The starting design was a 94-residue helical minibinder that rested its first and fourth helices against the target, a group-specific protein from Bacillaceae.

Target sequence: MAEVYNFKDYQKKKKGRSFQDERTTVAIYKSVVHYVHMYIEPQYEEPFEHLTTNICVPELYKYNKGKFLETFASLLAYWNIEPHPESDIPRGEEFNYFPTIGHLCFYIEKRVKGL

Starting binder: SKEEKRLFRRKLKKVSMDYQKKMFKALQKGEDVEKVVDDLIDRLEEVQKEFGALNEKLLKEGKKKLKEIAKKGNYKEFVDYLLDLVSDLIEAYN

Backbone model:
């Protein structure tokens, strides 16, 4: 589970910059919030204040797996991660594997670090 | 005003999000990525003109760089540069 981040401190110091923060974990969290926000409704003025690691992903997408799959594909492409084999995350069970934003962050971090 | 600055930022970020999606799809499908960049820059220009904030230098430099990146097919680099460009456009307005 990713730690809760102090959004205001990071936003003040890195406002408007790309996801290339000094620490990979923060960059991954920022990218996840960015792409989740891109595909959900409604759009937030300050997505980092609303999209914390404990937020329930299925509810956030109103159980729309198609929107989640677009989010996931965009994140994988952004991090240059090969699409997962179905044996890792069975088709149709994505919400069971990613119940929160934190779980999504952890998965991306694992793949980026080669774990 | 504060409200105009908020709306300007919101509209630029909306264009950015829309064209991140369009570029992702264009790269997947092997479509004309330079046209996606042309349209993106036109939309950013339209927003800036609406707010009297046209920055021709940043748009010209951004267009050139984004086309170079898009032709390489590097989605991460495209997203990173576009976010920085939008941030610079917002900062220049403030």
């Amino acid at each position: 589970m990713a730690e809760v981040y102090n959004f205001k401190d990071y936003q003040k110091k890195k406002k408007g910059r790309s996801f290339q923060d000094e620490r990979t974990t923060v960059a991954i969290y920022k990218s996840v919030v960015h792409y989740v926000h891109m595909y959900i409704e409604p759009q937030y003025e300050e997505p980092f204040e609303h999209l914390t690691t404990n937020i329930c992903v299925p509810e956030l997408y109103k159980y729309n797996k198609g929107k989640f799959l677009e989010t996931f594909a965009s994140l994988l492409a952004y991090w240059n991660i090969e699409p997962h084999p179905e044996s890792d995350i069975p088709r149709g069970e994505e919400f069971n594997y990613f119940p929160t934003i934190g779980h999504l962050c952890f998965y991306i971090e694992k793949r980026v670090k080669g774990l | 005003s504060k409200e105009e600055k908020r709306l300007f930022r919101r509209k630029l970020k909306k264009v950015s999000m829309d064209y991140q999606k369009k570029m992702f799809k264009a790269l997947q499908k092997g479509e004309d990525v330079e046209k996606v960049v042309d349209d993106l820059i036109d939309r950013l220009e339209e927003v800036q003109k609406e707010f009297g904030a046209l920055n021709e230098k940043l748009l010209k430099e951004g267009k050139k760089k984004l086309k170079e990146i898009a032709k390489k097919g590097n989605y991460k680099e495209f997203v990173d540069y576009l976010l920085d460009l939008v941030s610079d456009l917002i900062e220049a307005y403030n």

On binder helix 1, R9 and R10 formed salt bridges with target E46 and E45, M17, Q20 and K21 gathered around target M38, and F24 lay against target A73, S74 and A77. On helix 4, binder Y75, K76, V79 and D80 surrounded target Y78. None of these binders was made or assayed, and all structures and binding effects are predictions. Each mutant was built from the best design so far, the incumbent, and compared with it.

The first substitution, R9K, replaced the arginine paired with target E46. Introducing it gave no appreciable shift in predicted binding, and it was not kept. The lysine only grazed E46, while binder R6 gained a salt bridge to target E45, which may have compensated.

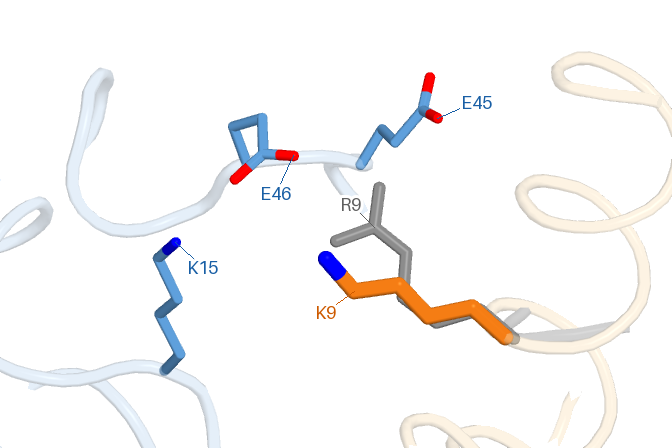
R9K near target K15, E45 and E46, with the old side chain gray, the new one orange and target residues blue. Dashes in these pictures mark polar contacts in a single prediction; the text goes by what most predictions agree on, which may be fewer bonds.

S87H changed a helix 4 serine that had no stable contact with the target. The mutant showed parity in predicted affinity with the incumbent and was set aside. The histidine found no lasting partner either.

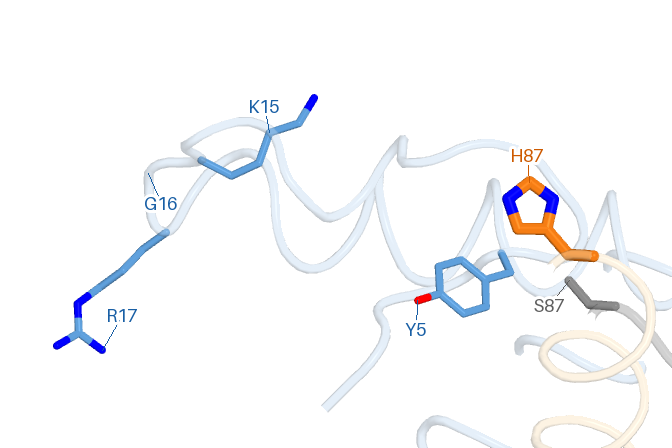
S87H with target Y5, K15, G16 and R17.

S87N placed an amide at the same unengaged position. For binding, it was predicted to be neutral, and serine stayed. Asparagine also made no persistent contact, suggesting that the position mattered little in this pose.

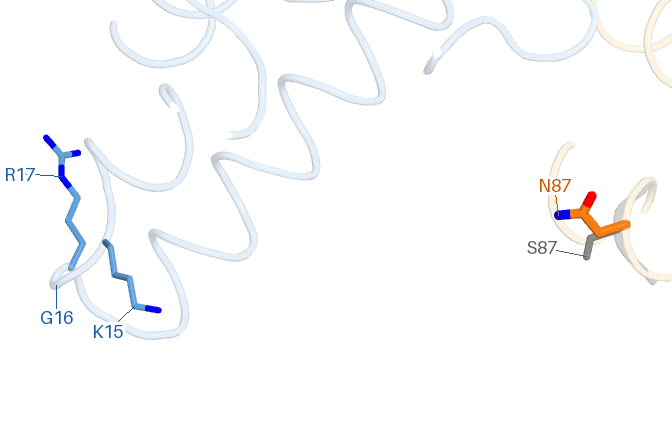
S87N with target K15, G16 and R17.

M17Y replaced a helix 1 methionine that touched only target M38. It brought an improvement in predicted binding and became the incumbent. The tyrosine packed against target H34, H37, M38 and Q43 and hydrogen-bonded to H37, while binder L83 came to rest on H34. A broad ring with a polar tip probably suited this partly polar patch.

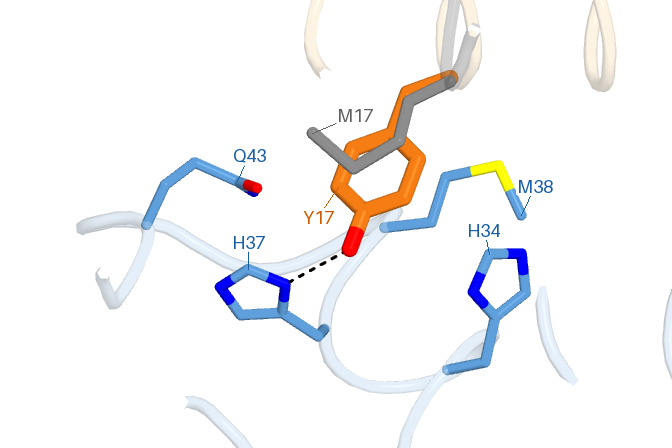
M17Y with target H34, H37, M38 and Q43.

Y17F+D80H+E91W removed that tyrosine's hydroxyl, replaced the aspartate hydrogen-bonded to target Y78, and enlarged a glutamate with no regular partner. The binder showed a large loss in predicted affinity and was rejected. It could not be placed reliably on the target. Disturbing both hydrogen bonds was a plausible cause, but the three effects could not be separated.

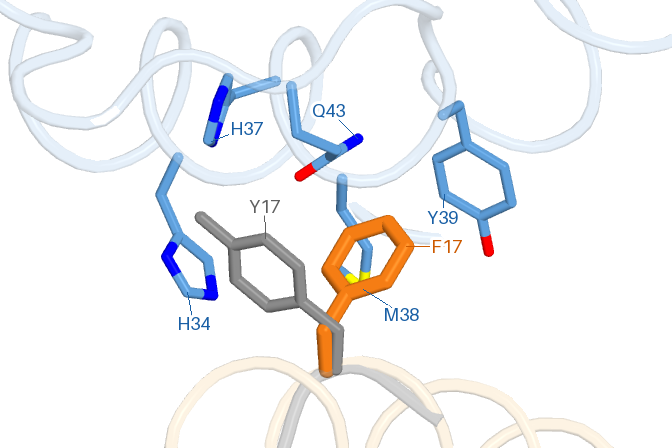
Y17F, laid onto the incumbent's pose, with target H34, H37, M38, Y39 and Q43.

R9K+D88Y altered the arginine, by then paired with target E45, and a helix 4 aspartate that made no sustained contact. The pair was predicted to be beneficial, and both were carried forward. In a shifted pose, K9 paired with target E46, and Y88 packed against target Y5, N6, F7 and Y10 while hydrogen-bonding to the Y5 backbone. Binder L58 and Y81 also reached target F7, and Y81 touched target Q11. Since R9K alone had been neutral earlier, the gain probably came from Y88 engaging the target's aromatic N-terminal region.

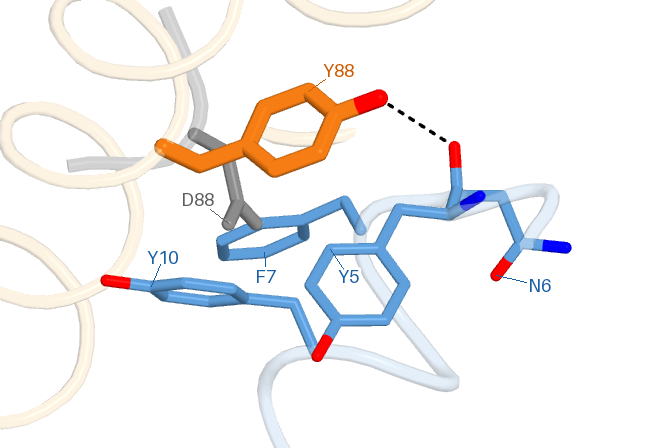
D88Y, with the old binder laid onto the new pose, beside target Y5, N6, F7 and Y10.

Y88L exchanged the ring lying on that region for a branched aliphatic group. The result was a steep decline in predicted binding, and tyrosine was retained. Leucine held no stable contact, the pose moved, and binder L58 and Y81 lost their hold on the target. Hydrophobicity alone was evidently insufficient, and the tyrosine appeared to anchor the whole patch.

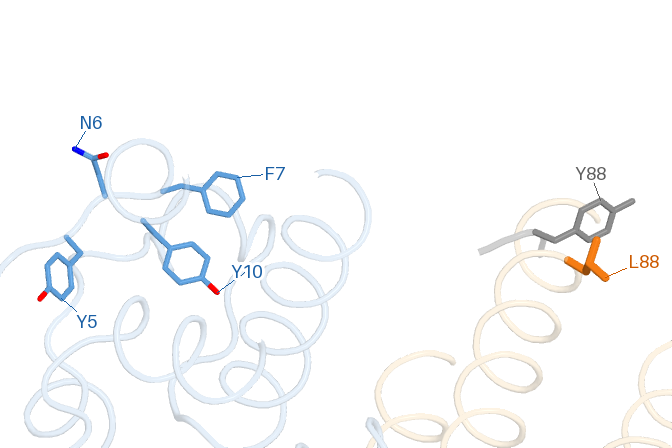
Y88L with target Y5, N6, F7 and Y10.

S87H+Y88K replaced the same tyrosine and the adjacent serine, which now touched target Y10. Predicted affinity fell far below the incumbent's, and the mutant was dropped. Neither new side chain engaged the target, and the L58 and Y81 contacts vanished again, consistent with loss of the tyrosine anchor.

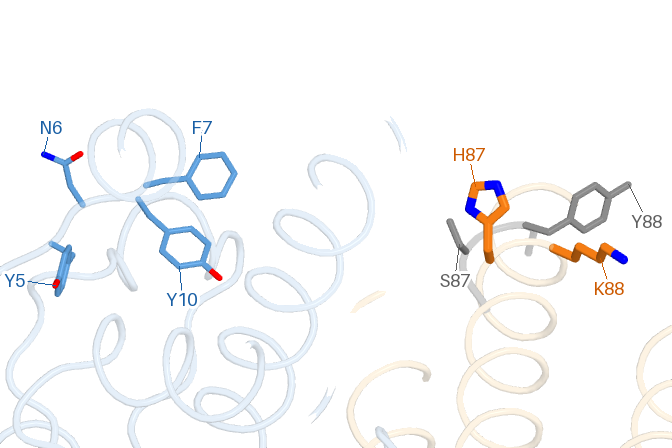
Y88K and S87H with target Y5, N6, F7 and Y10.

Y17S+L58F+Y75W shrank the tyrosine on target H34, H37, M38 and Q43, and enlarged both the leucine on target F7 and the tyrosine on target Y35, A77 and Y78. The combination was predicted to be detrimental and was not adopted. F58 and W75 kept their predecessors' partners, whereas S17 touched only M38. Elsewhere, binder L83 gained target F19, but L85 and S87 lost target F7 and Y10. The smaller footprint at position 17 was a likely, though unisolated, contributor.

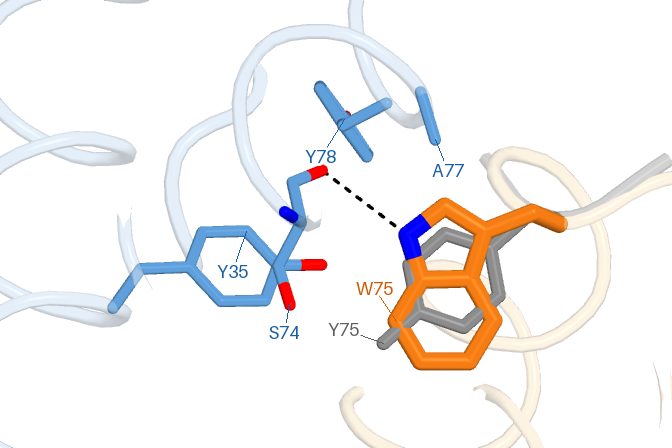
Y75W with target Y35, S74, A77 and Y78.

D80F+D84P replaced two helix 4 aspartates, the first hydrogen-bonded to target Y78, the second touching target F7 and Q11 and paired with target K14. Introducing them caused a sharp decline in predicted binding, so neither was kept. No dependable pose emerged. Besides removing both carboxylates, the change put a proline within a helix, where it could have disrupted backbone hydrogen bonding.

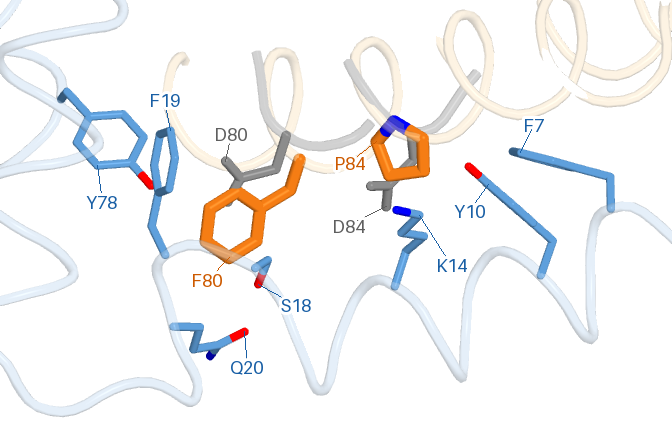
D84P and D80F with target F7, Y10, K14, S18, F19, Q20 and Y78.

K76L+Y88H changed the lysine lying against target Y78 and W79 and the tyrosine on the N-terminal patch. The binder showed a large loss in predicted affinity and was discarded. Its placement was too uncertain to assign contacts. The smaller, more polar histidine may not have replaced the tyrosine adequately, although K76L could also have contributed.

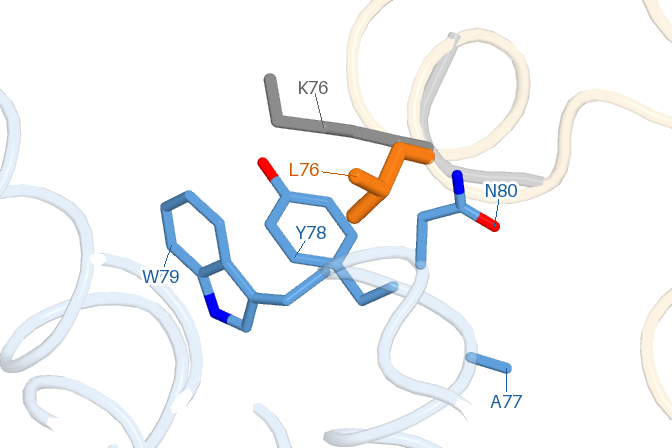
K76L, laid onto the incumbent's pose, with target A77, Y78, W79 and N80.

Q20I+F24L+S87D altered the glutamine that hydrogen-bonded to target H34 and touched M38, the phenylalanine on target A73, S74 and A77, and the serine on target Y10. For binding, the set was predicted to be beneficial, and it became the incumbent. I20 packed against target Y35 and M38, L24 kept S74 and A77, and D87 added a hydrogen bond to target S18. Binder Y75 gained a hydrogen bond to target Y35, and binder D80 and L83 reached target Q20 and F19, although the Y81 contact with target Q11 and the D84 salt bridge to target K14 were lost. The aliphatic pair may have let both helices settle more closely, but no single substitution could be credited.

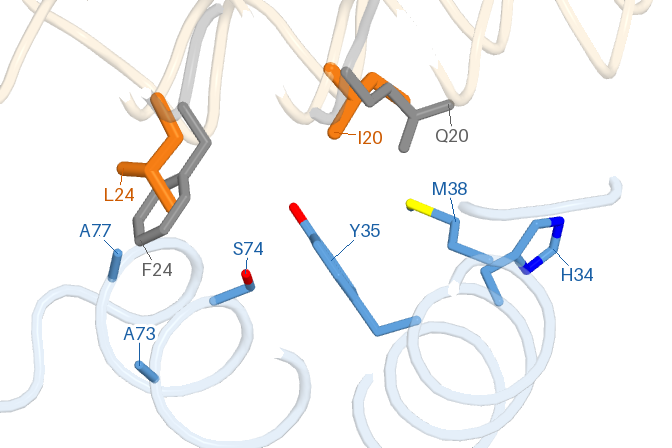
F24L and Q20I with target H34, Y35, M38, A73, S74 and A77.

Y75S truncated the tyrosine that hydrogen-bonded to target Y35 and packed against Y35, A77 and Y78. Predicted binding declined severely, and the tyrosine stayed. The mutant had no reliable pose. Because tryptophan had preserved that packing, the position seemed to need a large ring spanning the two target helices.

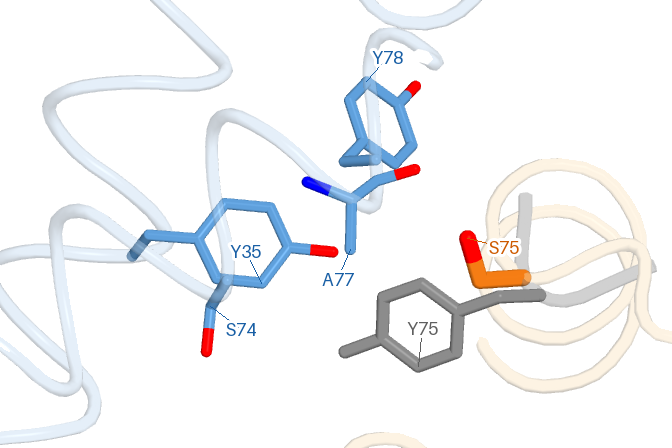
Y75S with target Y35, S74, A77 and Y78.

R6Q+K9R+I20L changed the basic residues paired with target E45 and E46 and the isoleucine on target Y35 and M38. The binder lost predicted affinity relative to the incumbent and was not retained. Q6 touched E45 without a salt bridge, R9 switched its pairing to E45, and L20 kept only M38. Binder Y75 no longer packed against target Y35, nor K76 against target W79, though D87 gained a salt bridge to target K14. Either reduced charge pairing or looser packing could have been responsible.

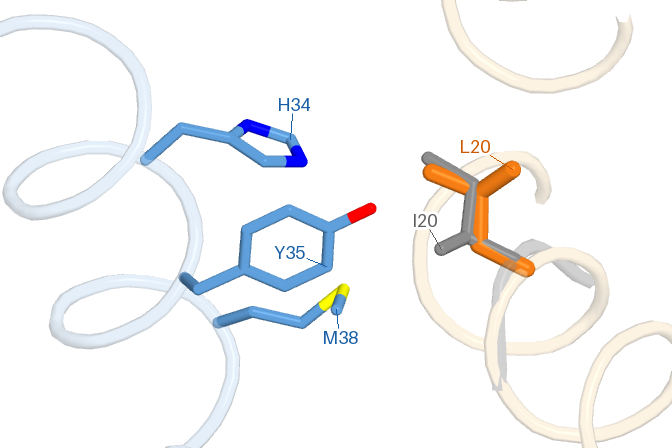
I20L with target H34, Y35 and M38.

K21L replaced a lysine that lay across target M38 and Y39 and hydrogen-bonded to the M38 backbone. It was predicted to be strongly detrimental and was rejected. Leucine retained only Y39, and a renewed contact between binder Y81 and target Q11 did not compensate. Lysine probably served twice here, packing with its long chain and offering its amine to a backbone carbonyl.

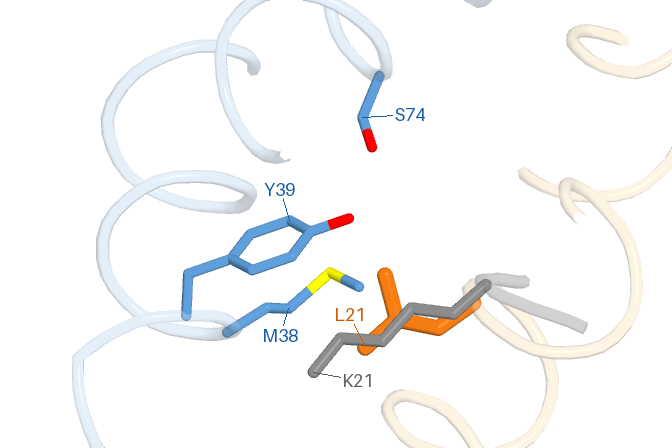
K21L with target M38, Y39 and S74.

Y81D+L83Y+E91N changed helix 4 residues resting on target F7, F19 and Y10, respectively. Introducing them gave a decline in predicted binding, leaving the incumbent in place. The pose shifted, D81 and N91 disengaged, and Y83 lay against target H34 instead. Binder L58 and D84 also left F7, and binder D80 left target Q20, suggesting that the packing around the target's N-terminal region had loosened.

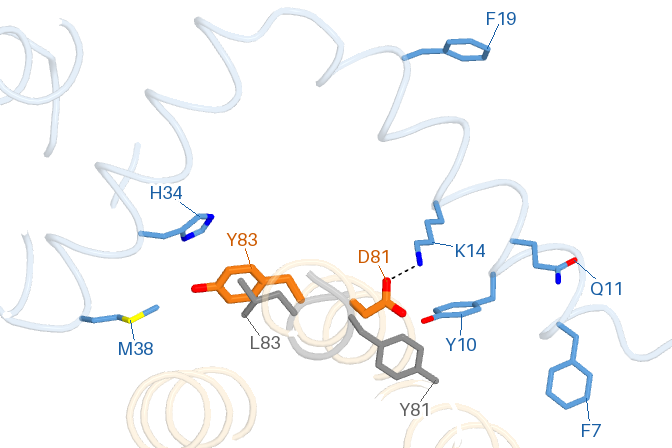
L83Y and Y81D with target F7, Y10, Q11, K14, F19, H34 and M38.

Y17W+Y93W enlarged the tyrosine hydrogen-bonded to target H37 and a loop tyrosine with no lasting target contact. The mutant showed a loss in predicted affinity and was set aside. W17 still packed against target H37, M38 and Q43 but lacked the hydrogen bond, while W93 remained unengaged. The missing hydroxyl was the likelier cause, though it was not isolated.

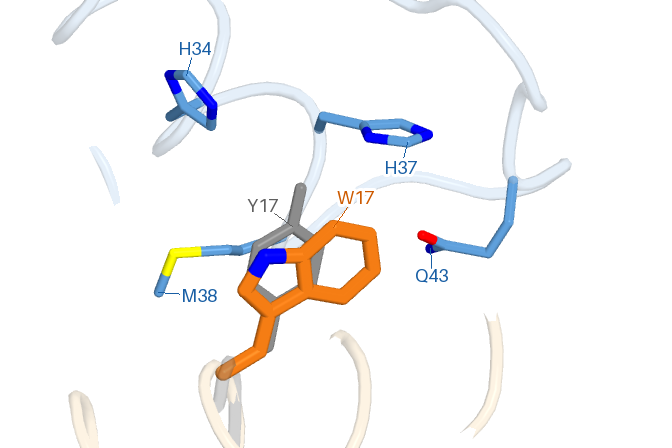
Y17W with target H34, H37, M38 and Q43.

D84E+L85F+Y88E altered three residues touching target F7. D84 also contacted target Y10, paired with target R17 and hydrogen-bonded to target Q20, while Y88 also covered target V4, N6 and Y10. The set was predicted to be detrimental and was not kept. The pose shifted, none of the new residues held a contact, and binder L58, D80 and Y81 lost partners. This fitted the earlier replacements of Y88, although the other substitutions may have shared responsibility.

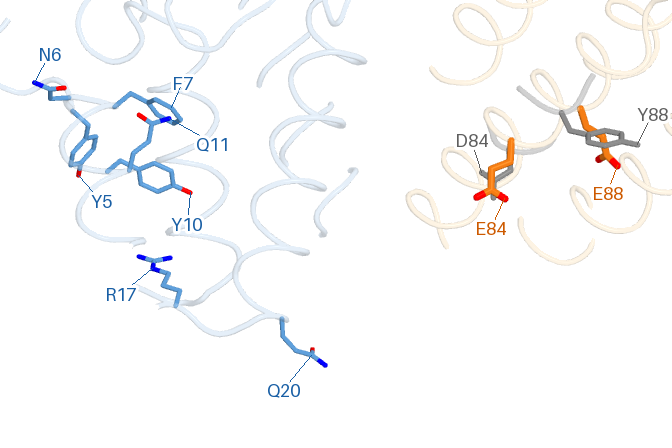
D84E and Y88E with target Y5, N6, F7, Y10, Q11, R17 and Q20.

The best design overall was therefore R9K+M17Y+Q20I+F24L+S87D+D88Y, which had a confidently modelled interface and far better predicted binding than the start.

Final binder: SKEEKRLFKRKLKKVSYDYIKKMLKALQKGEDVEKVVDDLIDRLEEVQKEFGALNEKLLKEGKKKLKEIAKKGNYKEFVDYLLDLVDYLIEAYN

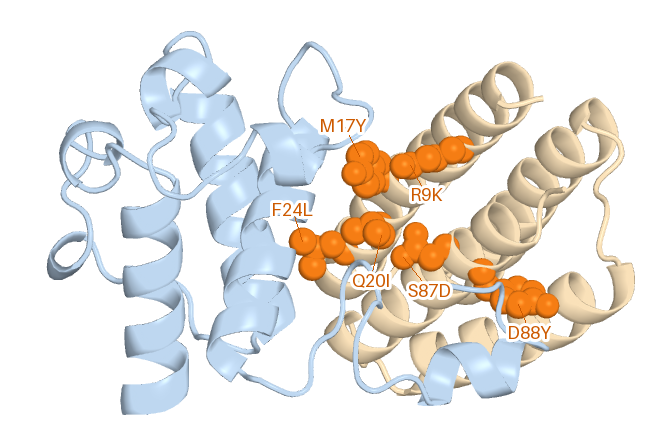
The final complex, with the target pale blue, the binder pale orange and side chains differing from the start as orange spheres.

The predictions favored three binder tyrosines: Y17 hydrogen-bonding to target H37 beside M38, Y75 spanning target Y35, A77 and Y78, and Y88 covering target F7 and Y10. They also favored K21, reaching the target M38 backbone. Support came only from combined substitutions for aliphatic I20 and L24, for basic residues at binder positions 6 and 9 facing target E45 and E46, for hydrophobic packing from binder Y81, L83 and L85 onto target F7 and F19, and for aspartates at binder positions 80, 84 and 87 meeting target Y78, R17 and S18. They argued most clearly against shrinking Y75 or putting leucine in place of K21 or Y88, and more tentatively against removing the Y17 hydroxyl or placing proline within helix 4.